Interviewer: The starting design is a 76-residue minibinder, and its target is a bacterial DUF2846 domain-containing protein.

The target sequence is: MATGGTLILERNSERDIKFRDMYVLVDDMPEENVLFGQSLEVPLAPGEHRLRITNRLFHDEATFTVHEGETVRFTGINVLKPGVLNLVAMASGGVVYKPVLERN

The starting binder is: SLEEEFHRAFVRFINAAQEKYPLHDAPEEVVQKFIFRLMVAVMASGPRSVEEFEAALEKHAEATLQRAIEEYRARQ

Folding the sequences together gives this model.
């Protein structure tokens, strides 16, 4: 008998800076390091939840609702920012890659 | 577009670079600075093809990483 749904977080994008760690926090659950090529599967009660990813310097966060029997999927990416060839963006001296959540 | 090709080549190069350099153990700040400065150096060379872009990456990578490490150590 199902009593909720499932969150799946995957790291499988070709846009990923693959050798950098990604630490994943779901609600108040223990933080997990998810390496490129791995996935995290978390059973969750129905209702509103939070998913946070971080590389210890930057983070991204999403809120989502889980319905009974539902699977919610995200891809986590340490993504190289678009416009790497745009001199204005590069001249800002800013972050060149950061963790990003994409809902599937 | 040539921009999209350069972007993909850059990501491919950076992901492969850990085999030559110990990037997986480097502080996040060092890796961010390395990537930023390498992008600047390569684009300043004016590459007109993916082949020129990749050659510039190979030419500049080691020195760029060394400078980023040295600056980080100097701040500690």

How does it sit on the target?

Designer: Mainly through its first two helices and the loop between them. Helix 1 lies against the target's Leu80, Leu85 and the loop around Phe19, while the binder's connecting loop hydrogen-bonds to target Arg20. Helix 2 runs from that arginine past target Val96 and Tyr97 to Leu85, which helix 3 also touches. These structures, and every verdict on whether binding rises, falls or holds, are computed rather than measured.

Interviewer: Take Q32F, in helix 2. Is it affinity-enhancing, affinity-reducing or affinity-neutral?

Designer: Affinity-reducing, by prediction. The binder's Gln32 hydrogen-bonds to the backbone of target Val96 and Tyr97 and rests against that tyrosine. With phenylalanine, the complex can't be modelled reliably. A phenyl ring cannot replace the amide's hydrogen bonds, which probably explains the loss. The starting design remains the current lead.

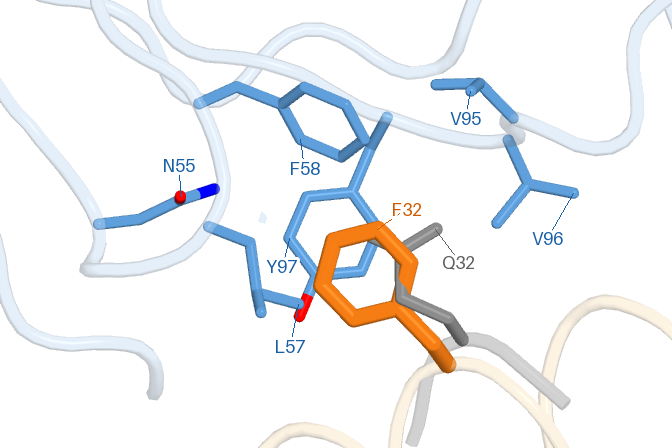
Q32F near target Val96 and Tyr97, with the old side chain in gray, the new one in orange and target residues in blue. In every panel, a dashed line is a polar contact in that particular model; a bond that most other predictions lack is treated as absent in the text.

Interviewer: What does I14E, in helix 1, do to binding?

Designer: It greatly weakens predicted binding. The binder's Ile14 nestles against target Ile17 and Phe19, and the glutamate variant finds no dependable placement. Burying a charge between hydrophobic side chains means stripping away its water with little in return, a likely cost here. Isoleucine stays.

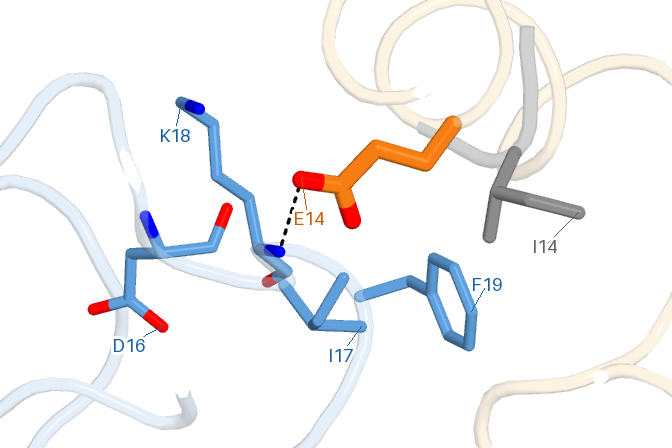
I14E beside target Ile17 and Phe19.

Interviewer: Explain what H24A, in the binder's connecting loop, does.

Designer: It enhances computed binding, and this variant becomes the current lead. Histidine only grazes target Phe19 and Arg20, and alanine does the same, so the contacts don't account for the gain.

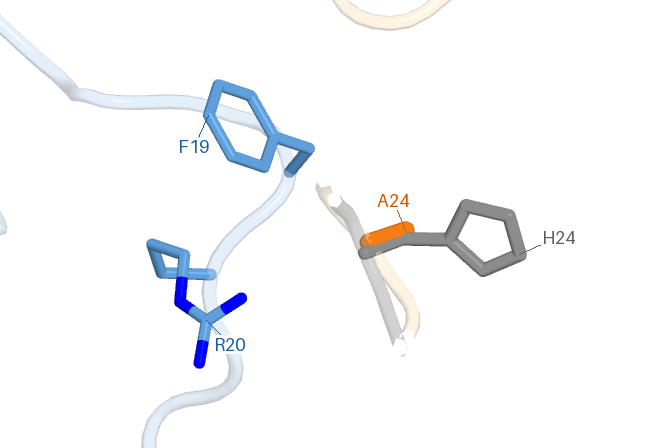
H24A next to target Phe19 and Arg20.

Interviewer: Does the variant combining A24G in that loop with E28L in helix 2 show enhanced affinity over the current lead?

Designer: No, predicted affinity is sharply diminished. Binder Ala24 has little contact to lose, but Glu28 forms a salt bridge with target Arg20, hydrogen-bonds to Asn55 and Tyr97, and leans on Leu57. After both edits, the binder's position is uncertain. Leucine cannot make those polar bonds, and glycine may loosen the loop. Either could contribute, and neither is kept.

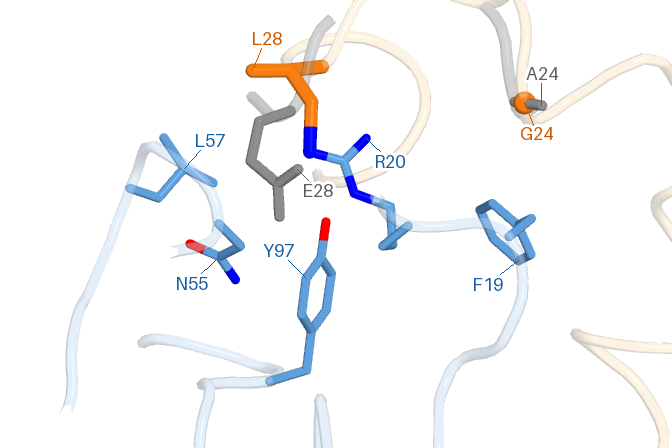
A24G and E28L with target Phe19, Arg20, Asn55, Leu57 and Tyr97.

Interviewer: How would you categorise F6M, in helix 1?

Designer: Affinity-enhancing, in the model. In the current lead, the binder's Phe6 only brushes target Leu85, whereas methionine packs against it. Binder Phe10 also reaches Leu85, and His7 gains a hydrogen bond to the backbone of target Lys81. A flexible hydrophobic chain may let this end of the helix settle more closely than a rigid ring does. Met6 joins the current lead.

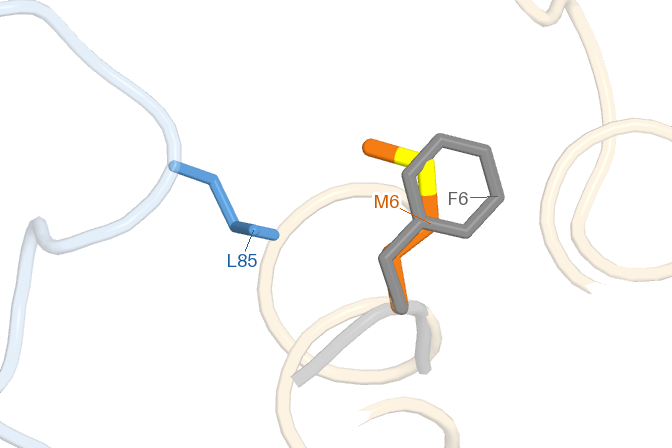
F6M beside target Leu85.

Interviewer: What does F36L, in helix 2, do to binding?

Designer: It weakens binding, the prediction says. Leucine meets the same target residues as phenylalanine: Met90, Gly94 and Val96. Yet in helix 1, binder His7 loses its bond to target Lys81 and Phe10 slips off Leu85. Perhaps the smaller side chain supports the binder's overall seating less well. Phe36 is retained.

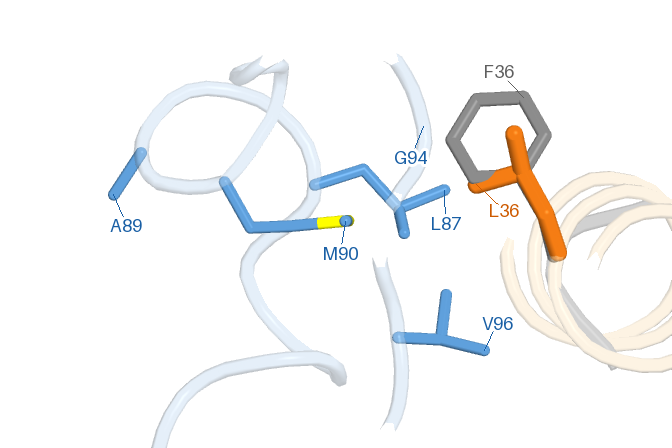
F36L facing target Met90, Gly94 and Val96.

Interviewer: Explain the effect of I14T, back in helix 1.

Designer: It is predicted to impair binding severely. Threonine still touches target Ile17 and Phe19, though binder Phe10 loses its contact with Leu85. Threonine branches like isoleucine but is shorter and carries a hydroxyl. Together with the glutamate result, that suggests this patch needs a substantial, fully nonpolar partner. The current lead is unchanged.

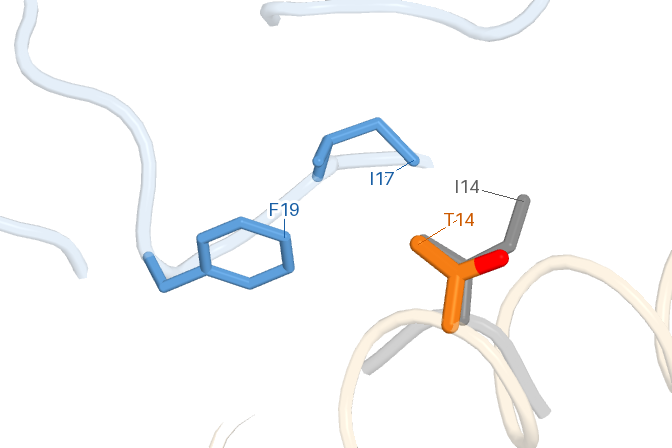
I14T against target Ile17 and Phe19.

Interviewer: Does A24H, restoring the loop's histidine, show enhanced affinity over the current lead?

Designer: No, computed affinity is comparable, and alanine stays. Both residues merely skim target Phe19 and Arg20. Binder Met39 picks up contact with target Met90, and Met43 with Leu85, without a net benefit. So alanine's earlier advantage doesn't reappear with Met6 present, which cautions against treating it as a rule.

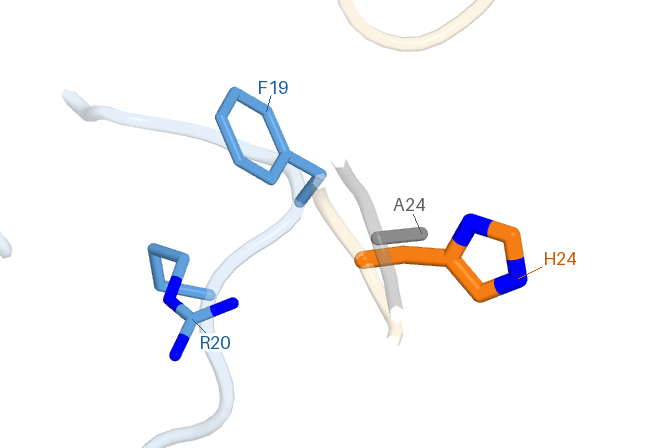
A24H near target Phe19 and Arg20.

Interviewer: Categorise the pair L23F, in the loop, and V31I, in helix 2.

Designer: Strongly affinity-reducing, as modelled. Binder Phe23 keeps leucine's packing on target Phe19 and its backbone hydrogen bond to Arg20. Ile31 still meets target Arg20 and Tyr97 but lacks valine's contact with Phe19, while binder Val40 gains one with Met90. Enlarging both residues may crowd the space around Phe19, though their effects can't be separated. Both edits are dropped.

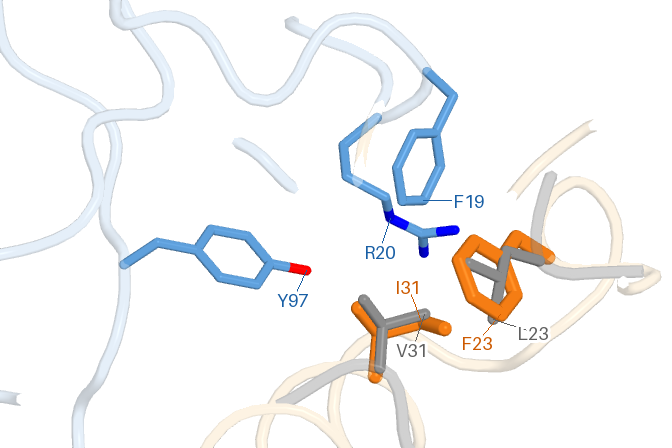
L23F and V31I around target Phe19, Arg20 and Tyr97.

Interviewer: What happens to binding with N15H, in helix 1?

Designer: It is expected to weaken a great deal. The binder's Asn15 hydrogen-bonds to the backbone of target Asp16 and Lys18 and lies against the lysine. The histidine variant yields no trustworthy arrangement. Histidine can form hydrogen bonds too, but its ring probably can't reproduce the compact amide's geometry against this loop. Asn15 remains.

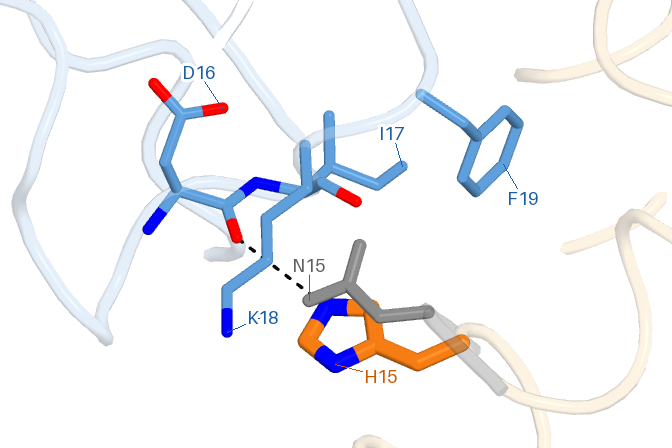
N15H beside the target loop from Asp16 to Phe19.

Interviewer: Explain what E3Q does, near the start of helix 1.

Designer: It leaves predicted binding essentially unchanged. Binder Glu3 has only glancing contact with target Gly83, Leu85 and Asn86, and glutamine just skirts Leu85 and Asn86. The negative charge seems to matter little at this edge of the interface. The current lead keeps glutamate.

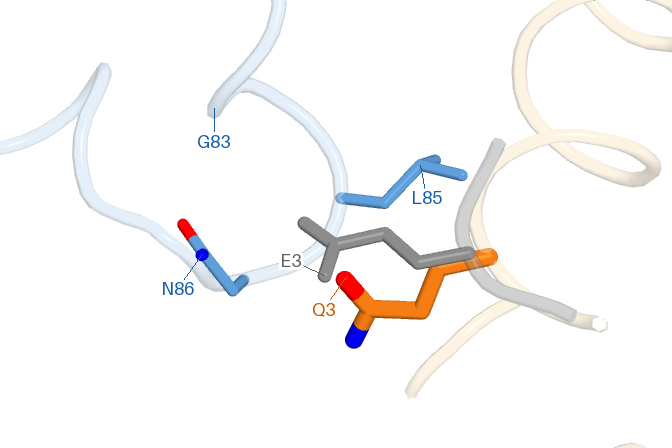
E3Q near target Gly83, Leu85 and Asn86.

Interviewer: Does the loop variant D25Q show enhanced affinity over the current lead?

Designer: Yes, enhanced in the prediction, so Gln25 is carried forward. Neither aspartate nor glutamine makes lasting contact with the target. Elsewhere, binder Met43 comes to rest on target Leu85, but that also happens with A24H, without any gain. The effect could be indirect, through the loop's shape or charge; the contacts leave it unexplained.

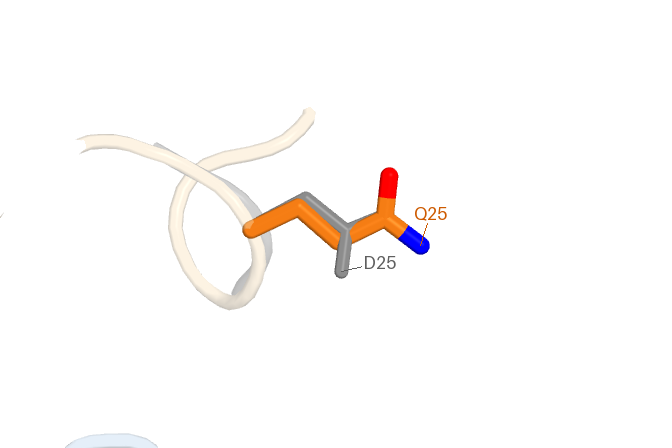
D25Q, with no target residue close enough to be drawn.

Interviewer: Which category fits Q18G, in helix 1?

Designer: Affinity-neutral, computationally. The binder's Gln18 lies against target Phe19, which glycine hardly reaches. Binder Ala24, which touches that ring in the current lead, loses its contact too. These appear to be dispensable contacts, in contrast to what Ile14 supplies at the same ring. With nothing gained, glutamine stays.

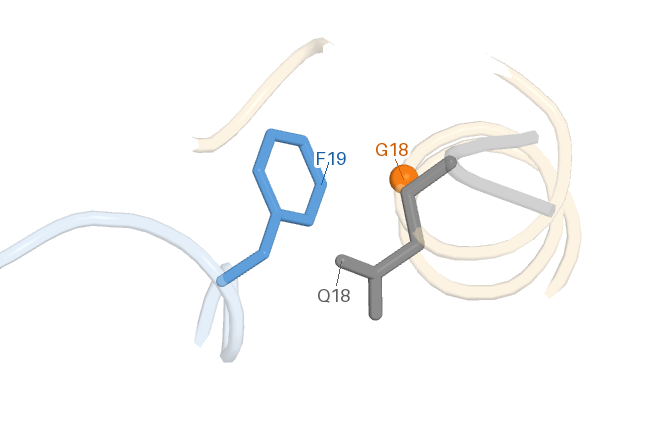
Q18G next to target Phe19.

Interviewer: What do F10Y, in helix 1, and E28R, in helix 2, do to binding together?

Designer: They weaken it greatly in the model. Binder Tyr10 keeps phenylalanine's contact with target Leu80 but loses Leu85. Arg28 gives up glutamate's salt bridge to target Arg20 and its bond to Tyr97, placing a positive charge near Arg20 instead. It does pair with target Asp21, bond to the Asn55 backbone and touch Arg56 and Leu57. However, binder Ala26 loses its backbone bond to Arg20, and Val31 comes away from Arg20 and Tyr97. Charge repulsion is a plausible cause, but the tyrosine may share responsibility. Neither edit is adopted.

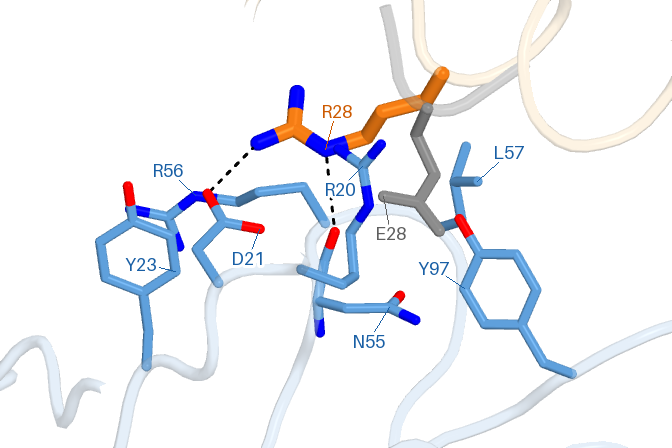
E28R among target Arg20, Asp21, Asn55, Arg56, Leu57 and Tyr97.

Interviewer: Explain how H7W, in helix 1, affects binding.

Designer: It impairs computed binding heavily. In the current lead, binder His7 hydrogen-bonds to the backbone of target Leu80 and Lys81 while fitting against Leu80 and Pro82. With tryptophan, no convincing complex emerges. Its larger ring system probably cannot occupy that space and preserve the bonds. Histidine is kept.

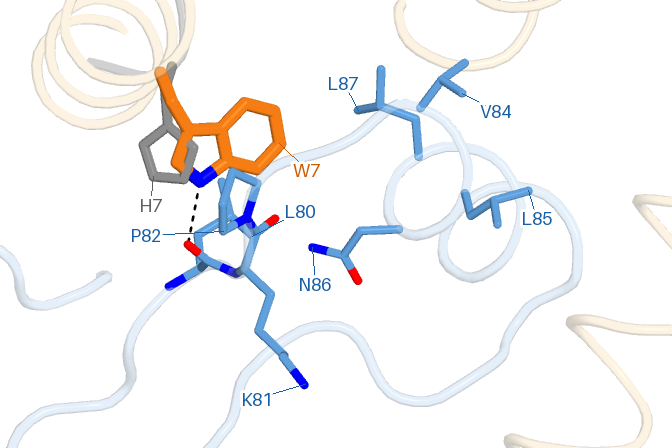
H7W by target Leu80, Lys81 and Pro82.

Interviewer: Does combining A24V, in the loop, with M39A, in helix 2, enhance affinity over the current lead?

Designer: Yes, predicted affinity is enhanced, and both edits enter the current lead. Binder Val24, like alanine just before it, touches target Phe19 and bonds through its backbone to Arg20. Met39 packs against target Leu85, whereas alanine only lightly meets Val84, Leu85 and Val88. Meanwhile, binder Glu3 gains a hydrogen bond to target Asn86, Phe10 reaches Val84 and Val40 reaches Val88, although Val31 loses Phe19. Removing methionine's bulk may let this target segment settle closer, but the gain can only be assigned to the pair.

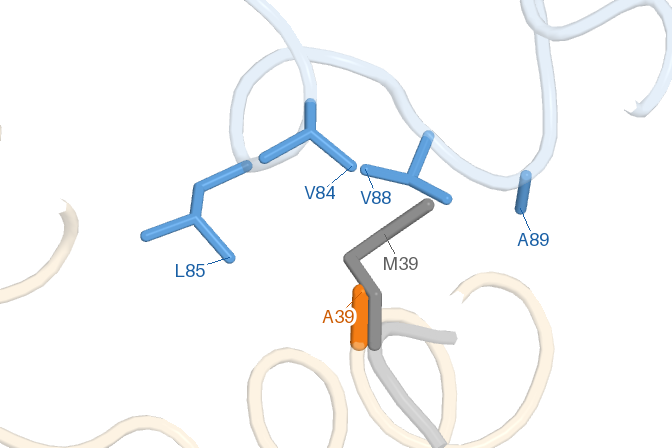
M39A facing target Val84, Leu85 and Val88.

Interviewer: How do you categorise F36T, in helix 2?

Designer: Affinity-reducing, according to the prediction. Binder Phe36 now sits against target Ser92 and Val96. Threonine touches Met90 instead, and binder Val40 loses its contact with Val88. Since leucine also fares worse here, a broad aromatic side chain seems to fill this space better than either smaller replacement. Phenylalanine stays.

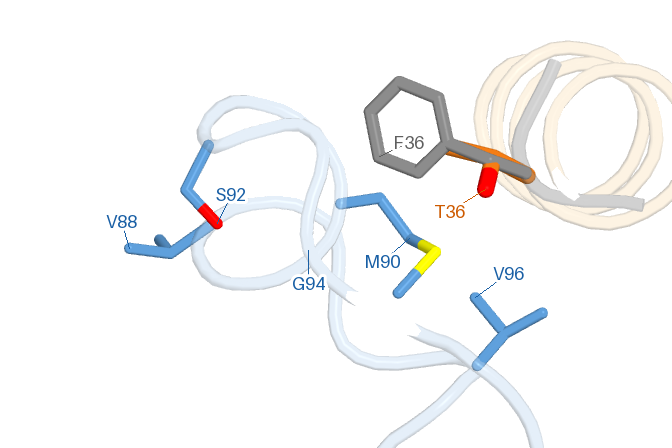
F36T among target Val88, Met90, Ser92 and Val96.

Interviewer: Which design comes out best overall?

Designer: The one carrying F6M, H24V, D25Q and M39A relative to the start. Its predicted binding is far better than the starting design's, and its interface is modelled with confidence.

Its sequence is: SLEEEMHRAFVRFINAAQEKYPLVQAPEEVVQKFIFRLAVAVMASGPRSVEEFEAALEKHAEATLQRAIEEYRARQ

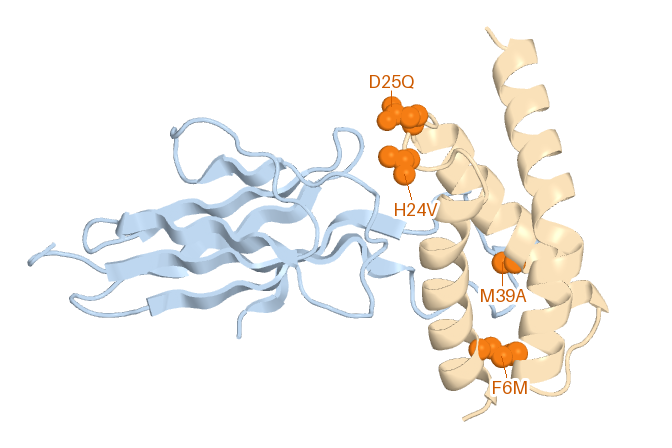
The final complex, with the target in pale blue, the binder in pale orange and side chains that differ from the start as orange spheres.

Interviewer: So what does this target want from a binder?

Designer: The predictions favor precisely sized polar side chains against its exposed backbone: binder His7 at target Leu80 and Lys81, Asn15 at Asp16 and Lys18, and Gln32 at Val96 and Tyr97. They also favor keeping the acidic Glu28 beside target Arg20, Asn55 and Tyr97, though that evidence comes only from paired edits.

For packing, they favor nonpolar Ile14 against target Ile17 and Phe19, aromatic Phe36 against Val96, and flexible Met6, which improves the fit around Leu85. Binder Phe10, Leu23 and Val31 also line the best interface, as does Val24, which arrives together with the small Ala39. Gln25 helps for unclear reasons, while binder positions 3 and 18 tolerate the edits tried.

The things to avoid, on these predictions, are bulkier rings in place of the backbone-binding residues, polarity at binder position 14, a smaller side chain at 36, enlarging 23 and 31 together and, more tentatively, a positive charge beside the target's Arg20.